The starting design was a 64-residue minibinder with two helices facing its target, a bacterial SMI1/KNR4 family protein.

Target sequence: MIENVIKEINYLVKVYGKNGFLGDGNKNLDYPESIPYAEDVKIFYSKCNPVEKVFFDFGSSILYIFPLEELANLQSGYRFGSDGAENSEWKNSFAIGLFDDEPIIVEAINDTAVIKASFESGCHFEISENIEMFFNAVLCVLNIQYIEFGNEPLDDVSLDFKPEFIKSLKNELFKVLGEKYTSNFIGFFFG

Starting design: SPKTKEEILAEMRERIARIKVLLAEVIEKLRNGDFSPETKRYHKRVPRVLAESQAAYEAVVASN

The binder's first helix met an acidic loop of the target, where R15 formed a salt bridge with target D156, and I19 and L22 leaned against target L159. From the second helix, Y42 and V49 also touched L159, and Y42 hydrogen-bonded to the backbone of target S158. Binder R45 lay against target S60 and L154, with hydrogen bonds to S60 and the L159 backbone. Binder R41 rested on target F99 and bonded to the F188 backbone. Binder P37 met target F119, K44 reached target D100 and D101, and R48 bonded to the S60 backbone.

All structures and binding effects described here are predictions from scoring computer-modelled interfaces, not measurements. Each trial swapped binder residues in the best design so far, called the baseline.

## Trial 1: P2M and S53T

With P2M and S53T, the design scored above the start and became the baseline. Position 2 lies in the loop at the beginning of the chain and position 53 in the second helix. Neither kept up a contact with the target before or after, so the contacts do not explain the gain, and neither swap can be credited separately.

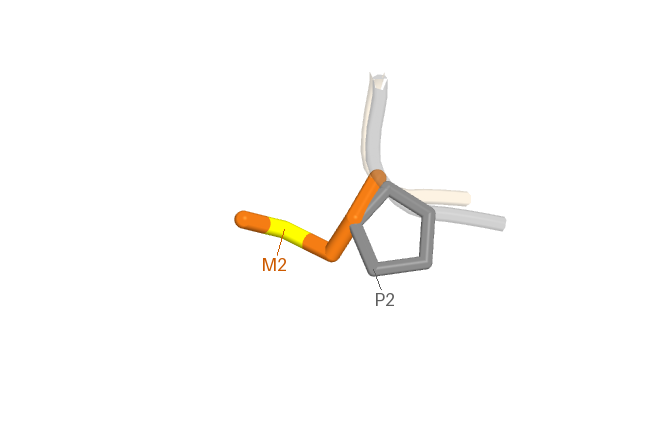
Close-up of P2M with the old binder laid onto the new pose, showing the old side chain in gray and the new in orange; target residues, blue in these views, are too distant to appear. Dashes in these pictures mark polar contacts in a single prediction; a bond that most other predictions lack is treated as absent in the text.

## Trial 2: L22F and Y42L

Pairing L22F with Y42L scored far below the baseline, and both swaps were dropped. The variant could not be placed reliably on the target. Both original residues had touched target L159, one from each helix. Phenylalanine may have crowded that spot, while leucine lacks the hydroxyl that tyrosine offers for bonding to the target's S158 backbone.

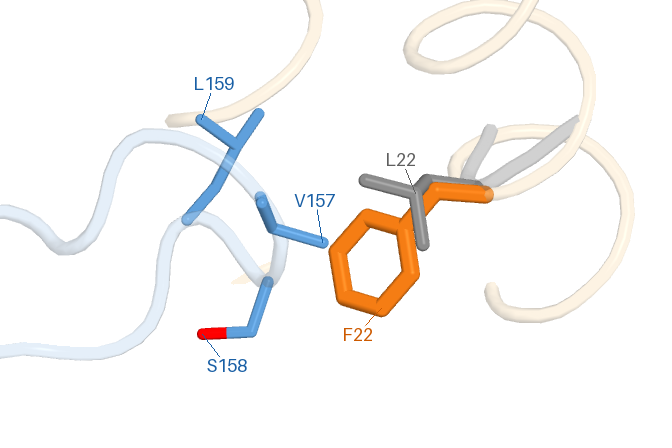
L22F beside target V157, S158 and L159, with the variant laid onto the earlier design's pose.

## Trial 3: F35L

F35L scored above the baseline and was carried forward. This residue sits in the loop between the binder's helices, and neither phenylalanine nor leucine engaged the target consistently. The smaller side chain may have suited the binder's own turn, but the interface offers no direct explanation.

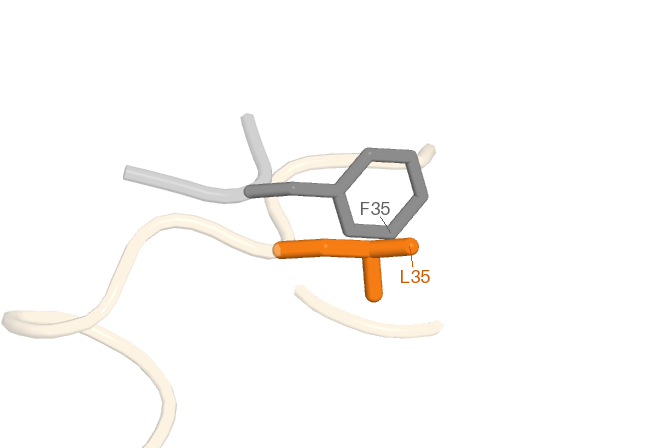
Close-up of F35L, with no target residue near enough to draw.

## Trial 4: P37L

The P37L variant scored below the baseline and was set aside. Leucine still touched target F119, as proline had, but other contacts shifted. Binder R41 lost target F99 and its salt bridge to E102, and binder E38 left target G191. New contacts included hydrogen bonds from R41 to the target's G187 backbone and from Y42 to target D160, and R45 settled against L159. Proline fits well at the start of a helix, and its compact ring may have held R41 in a more favorable position.

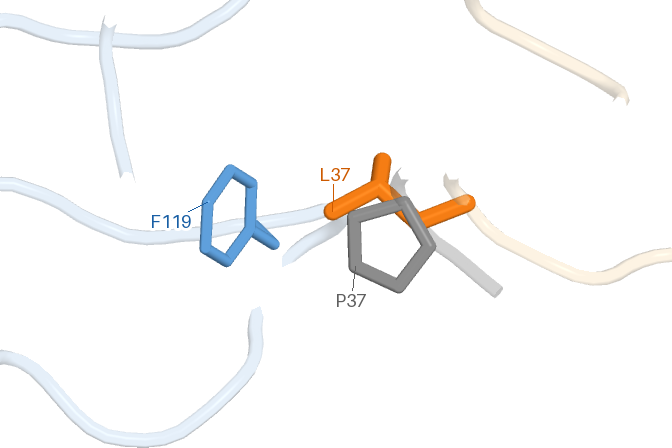
P37L next to target F119.

## Trial 5: E38K and E58A

Together, E38K and E58A scored above the baseline, and both were kept. Early in the second helix, E38 had rested against target G191, which lysine only grazed. Position 58, much farther along, had no lasting target contact in either form. Removing two negative charges and adding a positive one may have suited this acidic site, though the contribution of each swap is unknown.

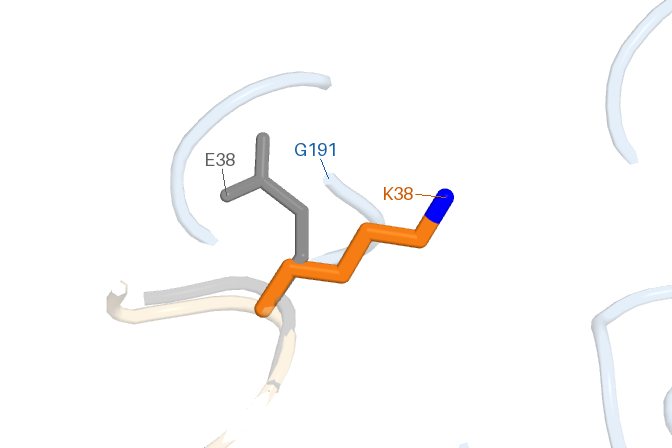
E38K next to target G191.

## Trial 6: S36T

S36T scored about level with the baseline and was not adopted. Both serine and threonine can cap the start of a helix, and neither made regular contact with the target from this loop position. Elsewhere, binder R15 lost its hydrogen bond to the backbone of target D156, with little apparent net effect.

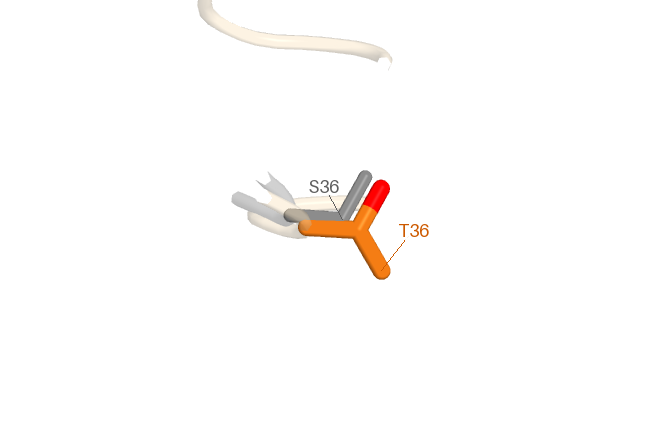
Close-up of S36T, with no target residue in drawing range.

## Trial 7: R18Q and R41E

The score fell far below the baseline with R18Q and R41E, so neither was retained. No trustworthy pose emerged. R18, in the first helix, had made no stable target contact. R41 had lain against target F99 and F119, formed a salt bridge with E102 and bonded to the F188 backbone. Glutamate cannot donate that hydrogen bond and would repel E102, making R41E the likelier cause, although it was not tested alone.

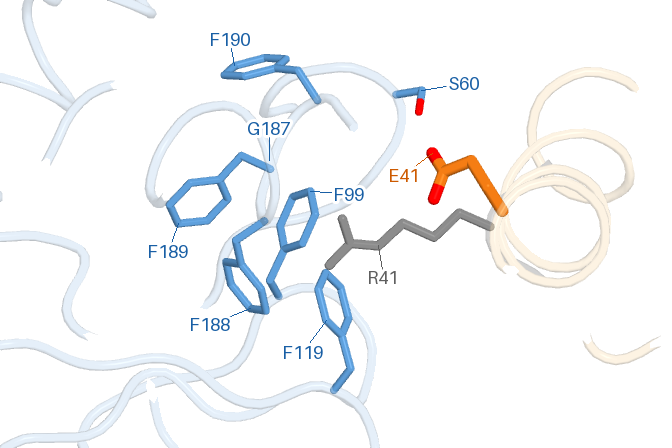
R41E among target S60, F99, F119 and G187 to F190.

## Trial 8: P37I, K44E and R48D

Combining P37I, K44E and R48D gave a score far below the baseline, which stayed in place. The variant's position on the target was uncertain. In the baseline, P37 touched target F119, K44 paired with target D101, and R48 paired with target D100 while bonding to the S60 backbone. Reversing both charges would set acids against acids, a plausible reason for the drop, though isoleucine at 37 may have contributed.

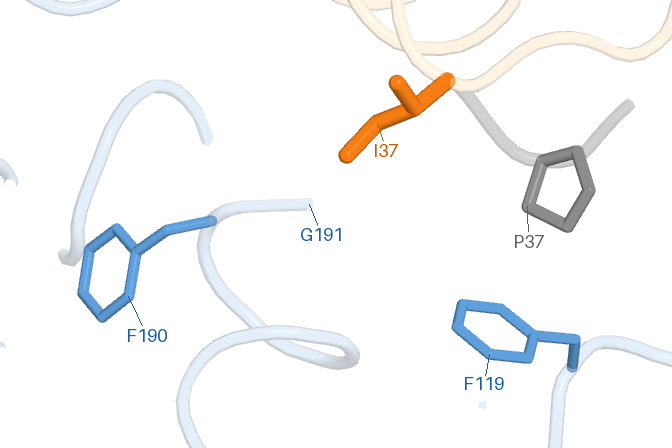
P37I near target F119, F190 and G191, with the variant laid onto the earlier design's pose.

## Trial 9: K40F and R48Q

A design carrying K40F and R48Q scored far below the baseline and was discarded. It had no dependable pose. Binder K40 had lain along target E120 and formed a salt bridge with it, while R48 had paired with target D100. Neither replacement is charged, so neither could make those bridges. Simply removing positive charge from this face of the second helix may therefore be costly, even without reversing it.

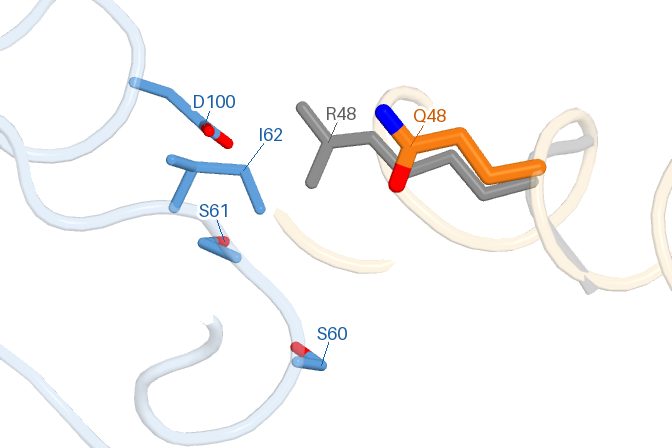
R48Q near target S60, S61, I62 and D100, with the variant laid onto the earlier design's pose.

## Trial 10: R15L and L22M

R15L and L22M, both in the first helix, scored far below the baseline and went no further. The modelling did not settle on a convincing complex. R15 had held target D156 through a salt bridge and a backbone hydrogen bond, neither of which a leucine side chain can supply. Methionine is a milder change from the L22 that touched target L159, but its share of the loss could not be separated.

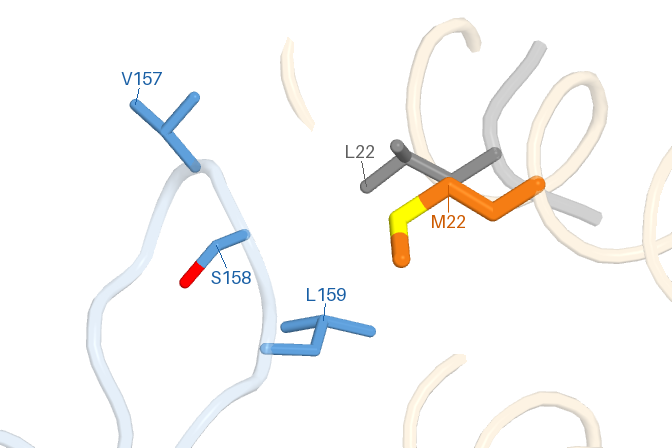
L22M beside target V157, S158 and L159.

## Trial 11: R15G and R41M

When R15G was joined with R41M, the design scored far below the baseline and was rejected. Its placement on the target was doubtful. Glycine removes the side chain that reached target D156 and tends to loosen a helix. Methionine could in principle still lie against target F99 and F119, but cannot replace arginine's bonds to E102 and the F188 backbone. The pair thus gave up charged contacts on both helices.

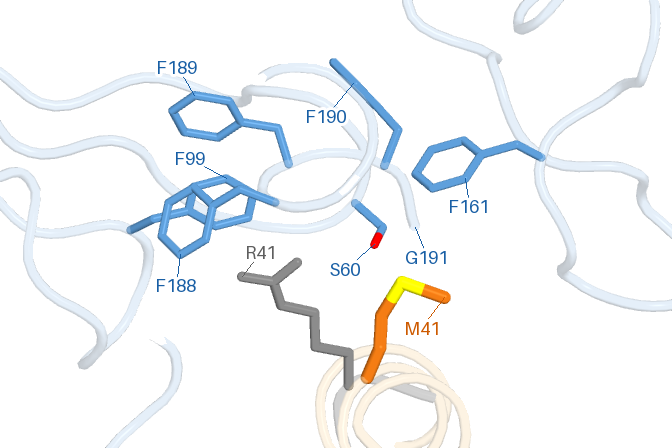
R41M near target S60, F99, F161 and F188 to G191, with the variant laid onto the earlier design's pose.

## Trial 12: R45V

On its own, R45V scored far below the baseline, so arginine stayed. R45 had stretched along target S60 and L154, hydrogen-bonding to S60 and the L159 backbone. The short valine only brushed those three residues. Binder R41 also left target F99, F119 and E102 for F161 and D160, and binder K38 paired with D160 as well. The new salt bridges did not compensate, suggesting that arginine's reach and hydrogen bonds at 45 help to seat the whole helix.

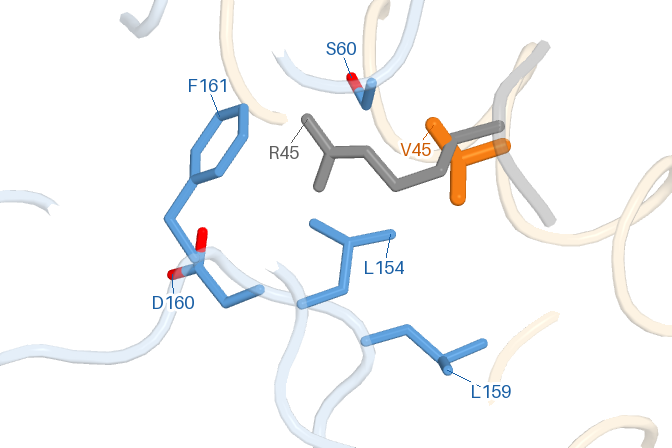
R45V among target S60, L154, L159, D160 and F161.

## Trial 13: L22R and K40D

The swaps L22R and K40D scored far below the baseline and were not kept. Arginine at 22 traded a hydrophobic contact with target L159 for hydrogen bonds to the backbone of V157 and S158. Aspartate at 40 replaced the salt bridge to target E120 with a negative charge close to both E102 and E120. Binder R15 also lost its bond to the D156 backbone, and R41 lost F119. Repulsion and poorer cover for L159 could each have outweighed the new bonds.

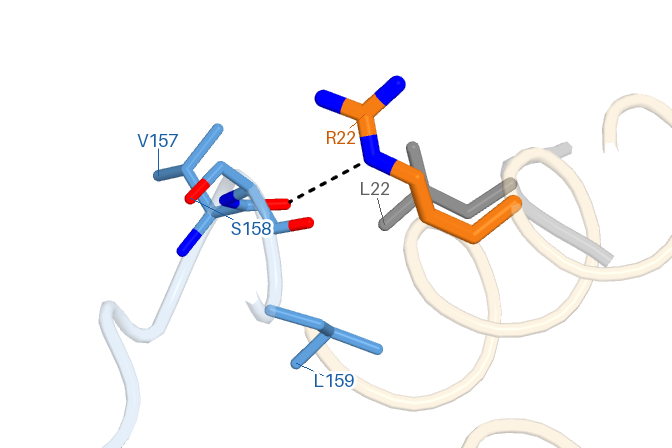
L22R beside target V157, S158 and L159.

## Trial 14: R41K and R45F

With R41K and R45F, the score landed far below the baseline, and both arginines remained. The predicted arrangement was unreliable. Lysine keeps the charge that paired with target E102, but lacks arginine's flat end for lying against F99 and F119. Phenylalanine offers bulk, yet its ring cannot donate hydrogen bonds to target S60 or the L159 backbone. Charge and size alone seemed insufficient, although either swap might explain the drop.

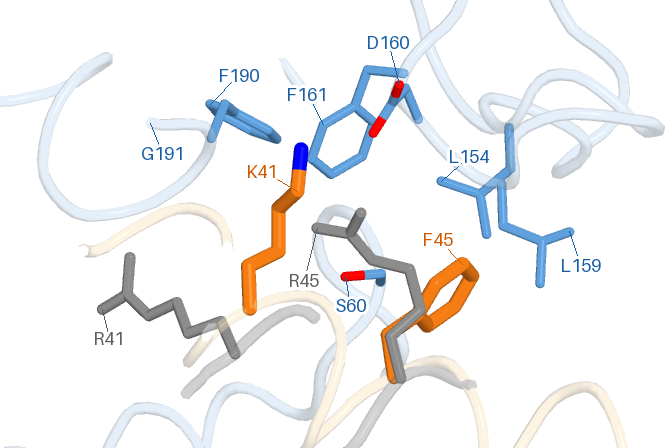
R41K and R45F near target S60, L154, L159 to F161, F190 and G191, with the variant laid onto the earlier design's pose.

## Trial 15: K20E, S36T and P47A

K20E, S36T and P47A together scored above the baseline and replaced it. These positions lie in the first helix, the connecting loop and the second helix, respectively, and none held a target contact before or after. Binder R45, however, gained a contact with target F161. Proline disrupts hydrogen bonding within a helix, so alanine at 47 may have steadied the stretch carrying R45. S36T had made little difference alone, but the roles of the other two swaps were not separated.

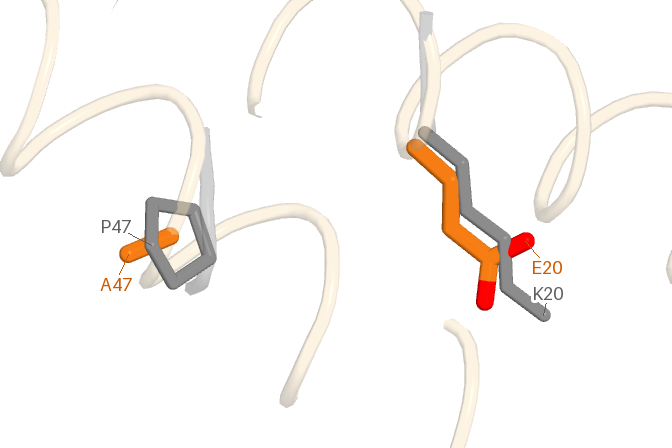
Close-up of K20E and P47A, with no target residue close enough to show.

## Trial 16: P37K and Y42W

Introducing P37K and Y42W produced a score far below the baseline, and both were abandoned. Lysine still touched target F119. Tryptophan kept a hydrogen bond to the target's S158 backbone but lost tyrosine's contact with L159. Binder R45 gained a salt bridge to target D160 while losing F161 and its hydrogen bond to S60, and K40 no longer lay along E120. The larger side chains may have displaced the helix, and added positive charge did not make up for it.

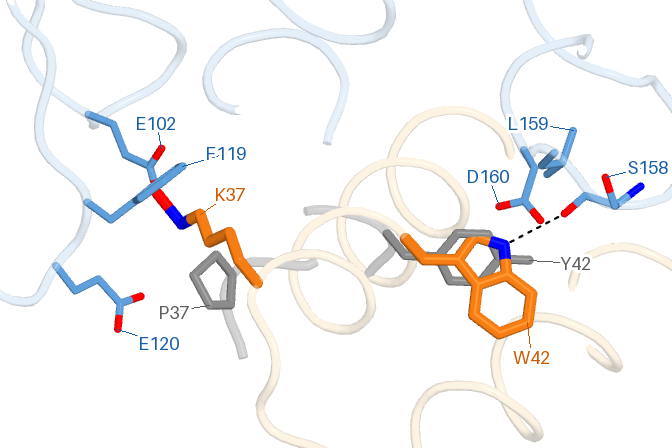
Y42W and P37K near target E102, F119, E120, S158, L159 and D160.

## Trial 17: P37I, K40N and K44Y

The combination of P37I, K40N and K44Y scored far below the baseline and was not taken forward. Isoleucine touched target E120 as well as F119. Asparagine at 40 no longer held on to the target, and tyrosine at 44 rested against target D100 in place of lysine's salt bridge to D101. Uncharged contacts with acidic residues appeared to be a poor exchange for two salt bridges, though losing the proline may also have mattered.

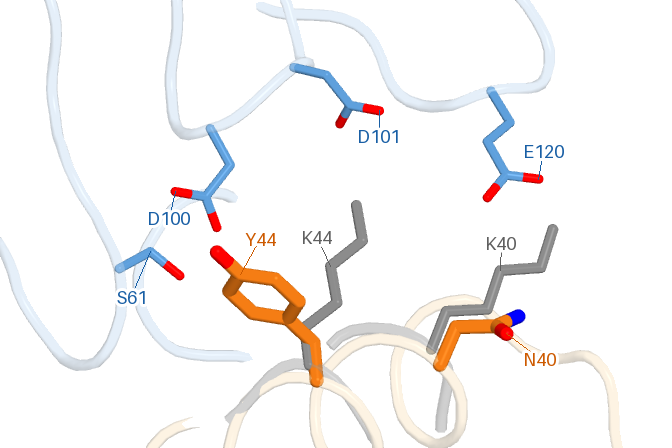
K44Y and K40N near target S61, D100, D101 and E120.

## The resulting design

The best design came from trial 15 and carried P2M, K20E, F35L, S36T, E38K, P47A, S53T and E58A. It scored far above the start, and its interface was predicted with confidence.

Final design: SMKTKEEILAEMRERIARIEVLLAEVIEKLRNGDLTPKTKRYHKRVARVLAETQAAYAAVVASN

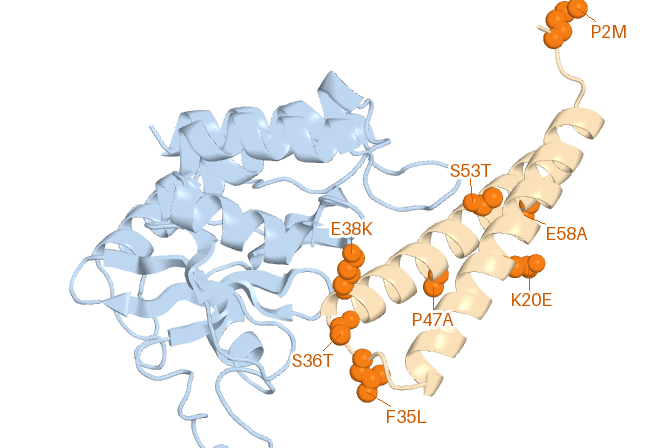
The whole final complex, with the target pale blue, the binder pale orange and side chains that differ from the start shown as orange spheres.

## What this target wants

The predictions favor positive side chains placed to meet the target's acids: binder R15 at D156, K40 at E120, R41 at E102, K44 at D101 and R48 at D100. Arginine appears especially suitable where it can both lie against a surface and donate hydrogen bonds. R41 does so at target F99, F119 and the F188 backbone, and R45 at S60, L154, F161 and the L159 backbone. R45 has the most direct support, since most other interface positions were changed only in combination.

The modelled interface also favors a hydrophobic cradle for target L159, formed by binder I19, L22, Y42, V46 and V49, with Y42 bonding to the S158 backbone. A compact proline is preferred at 37, beside target F119.

The predictions argue against acidic or neutral replacements for the charged contact residues, a short side chain at 45, and bulkier or charged residues around L159. They favor preserving this contact face and refining its surroundings, since every retained swap lay at the edge of the interface or outside it.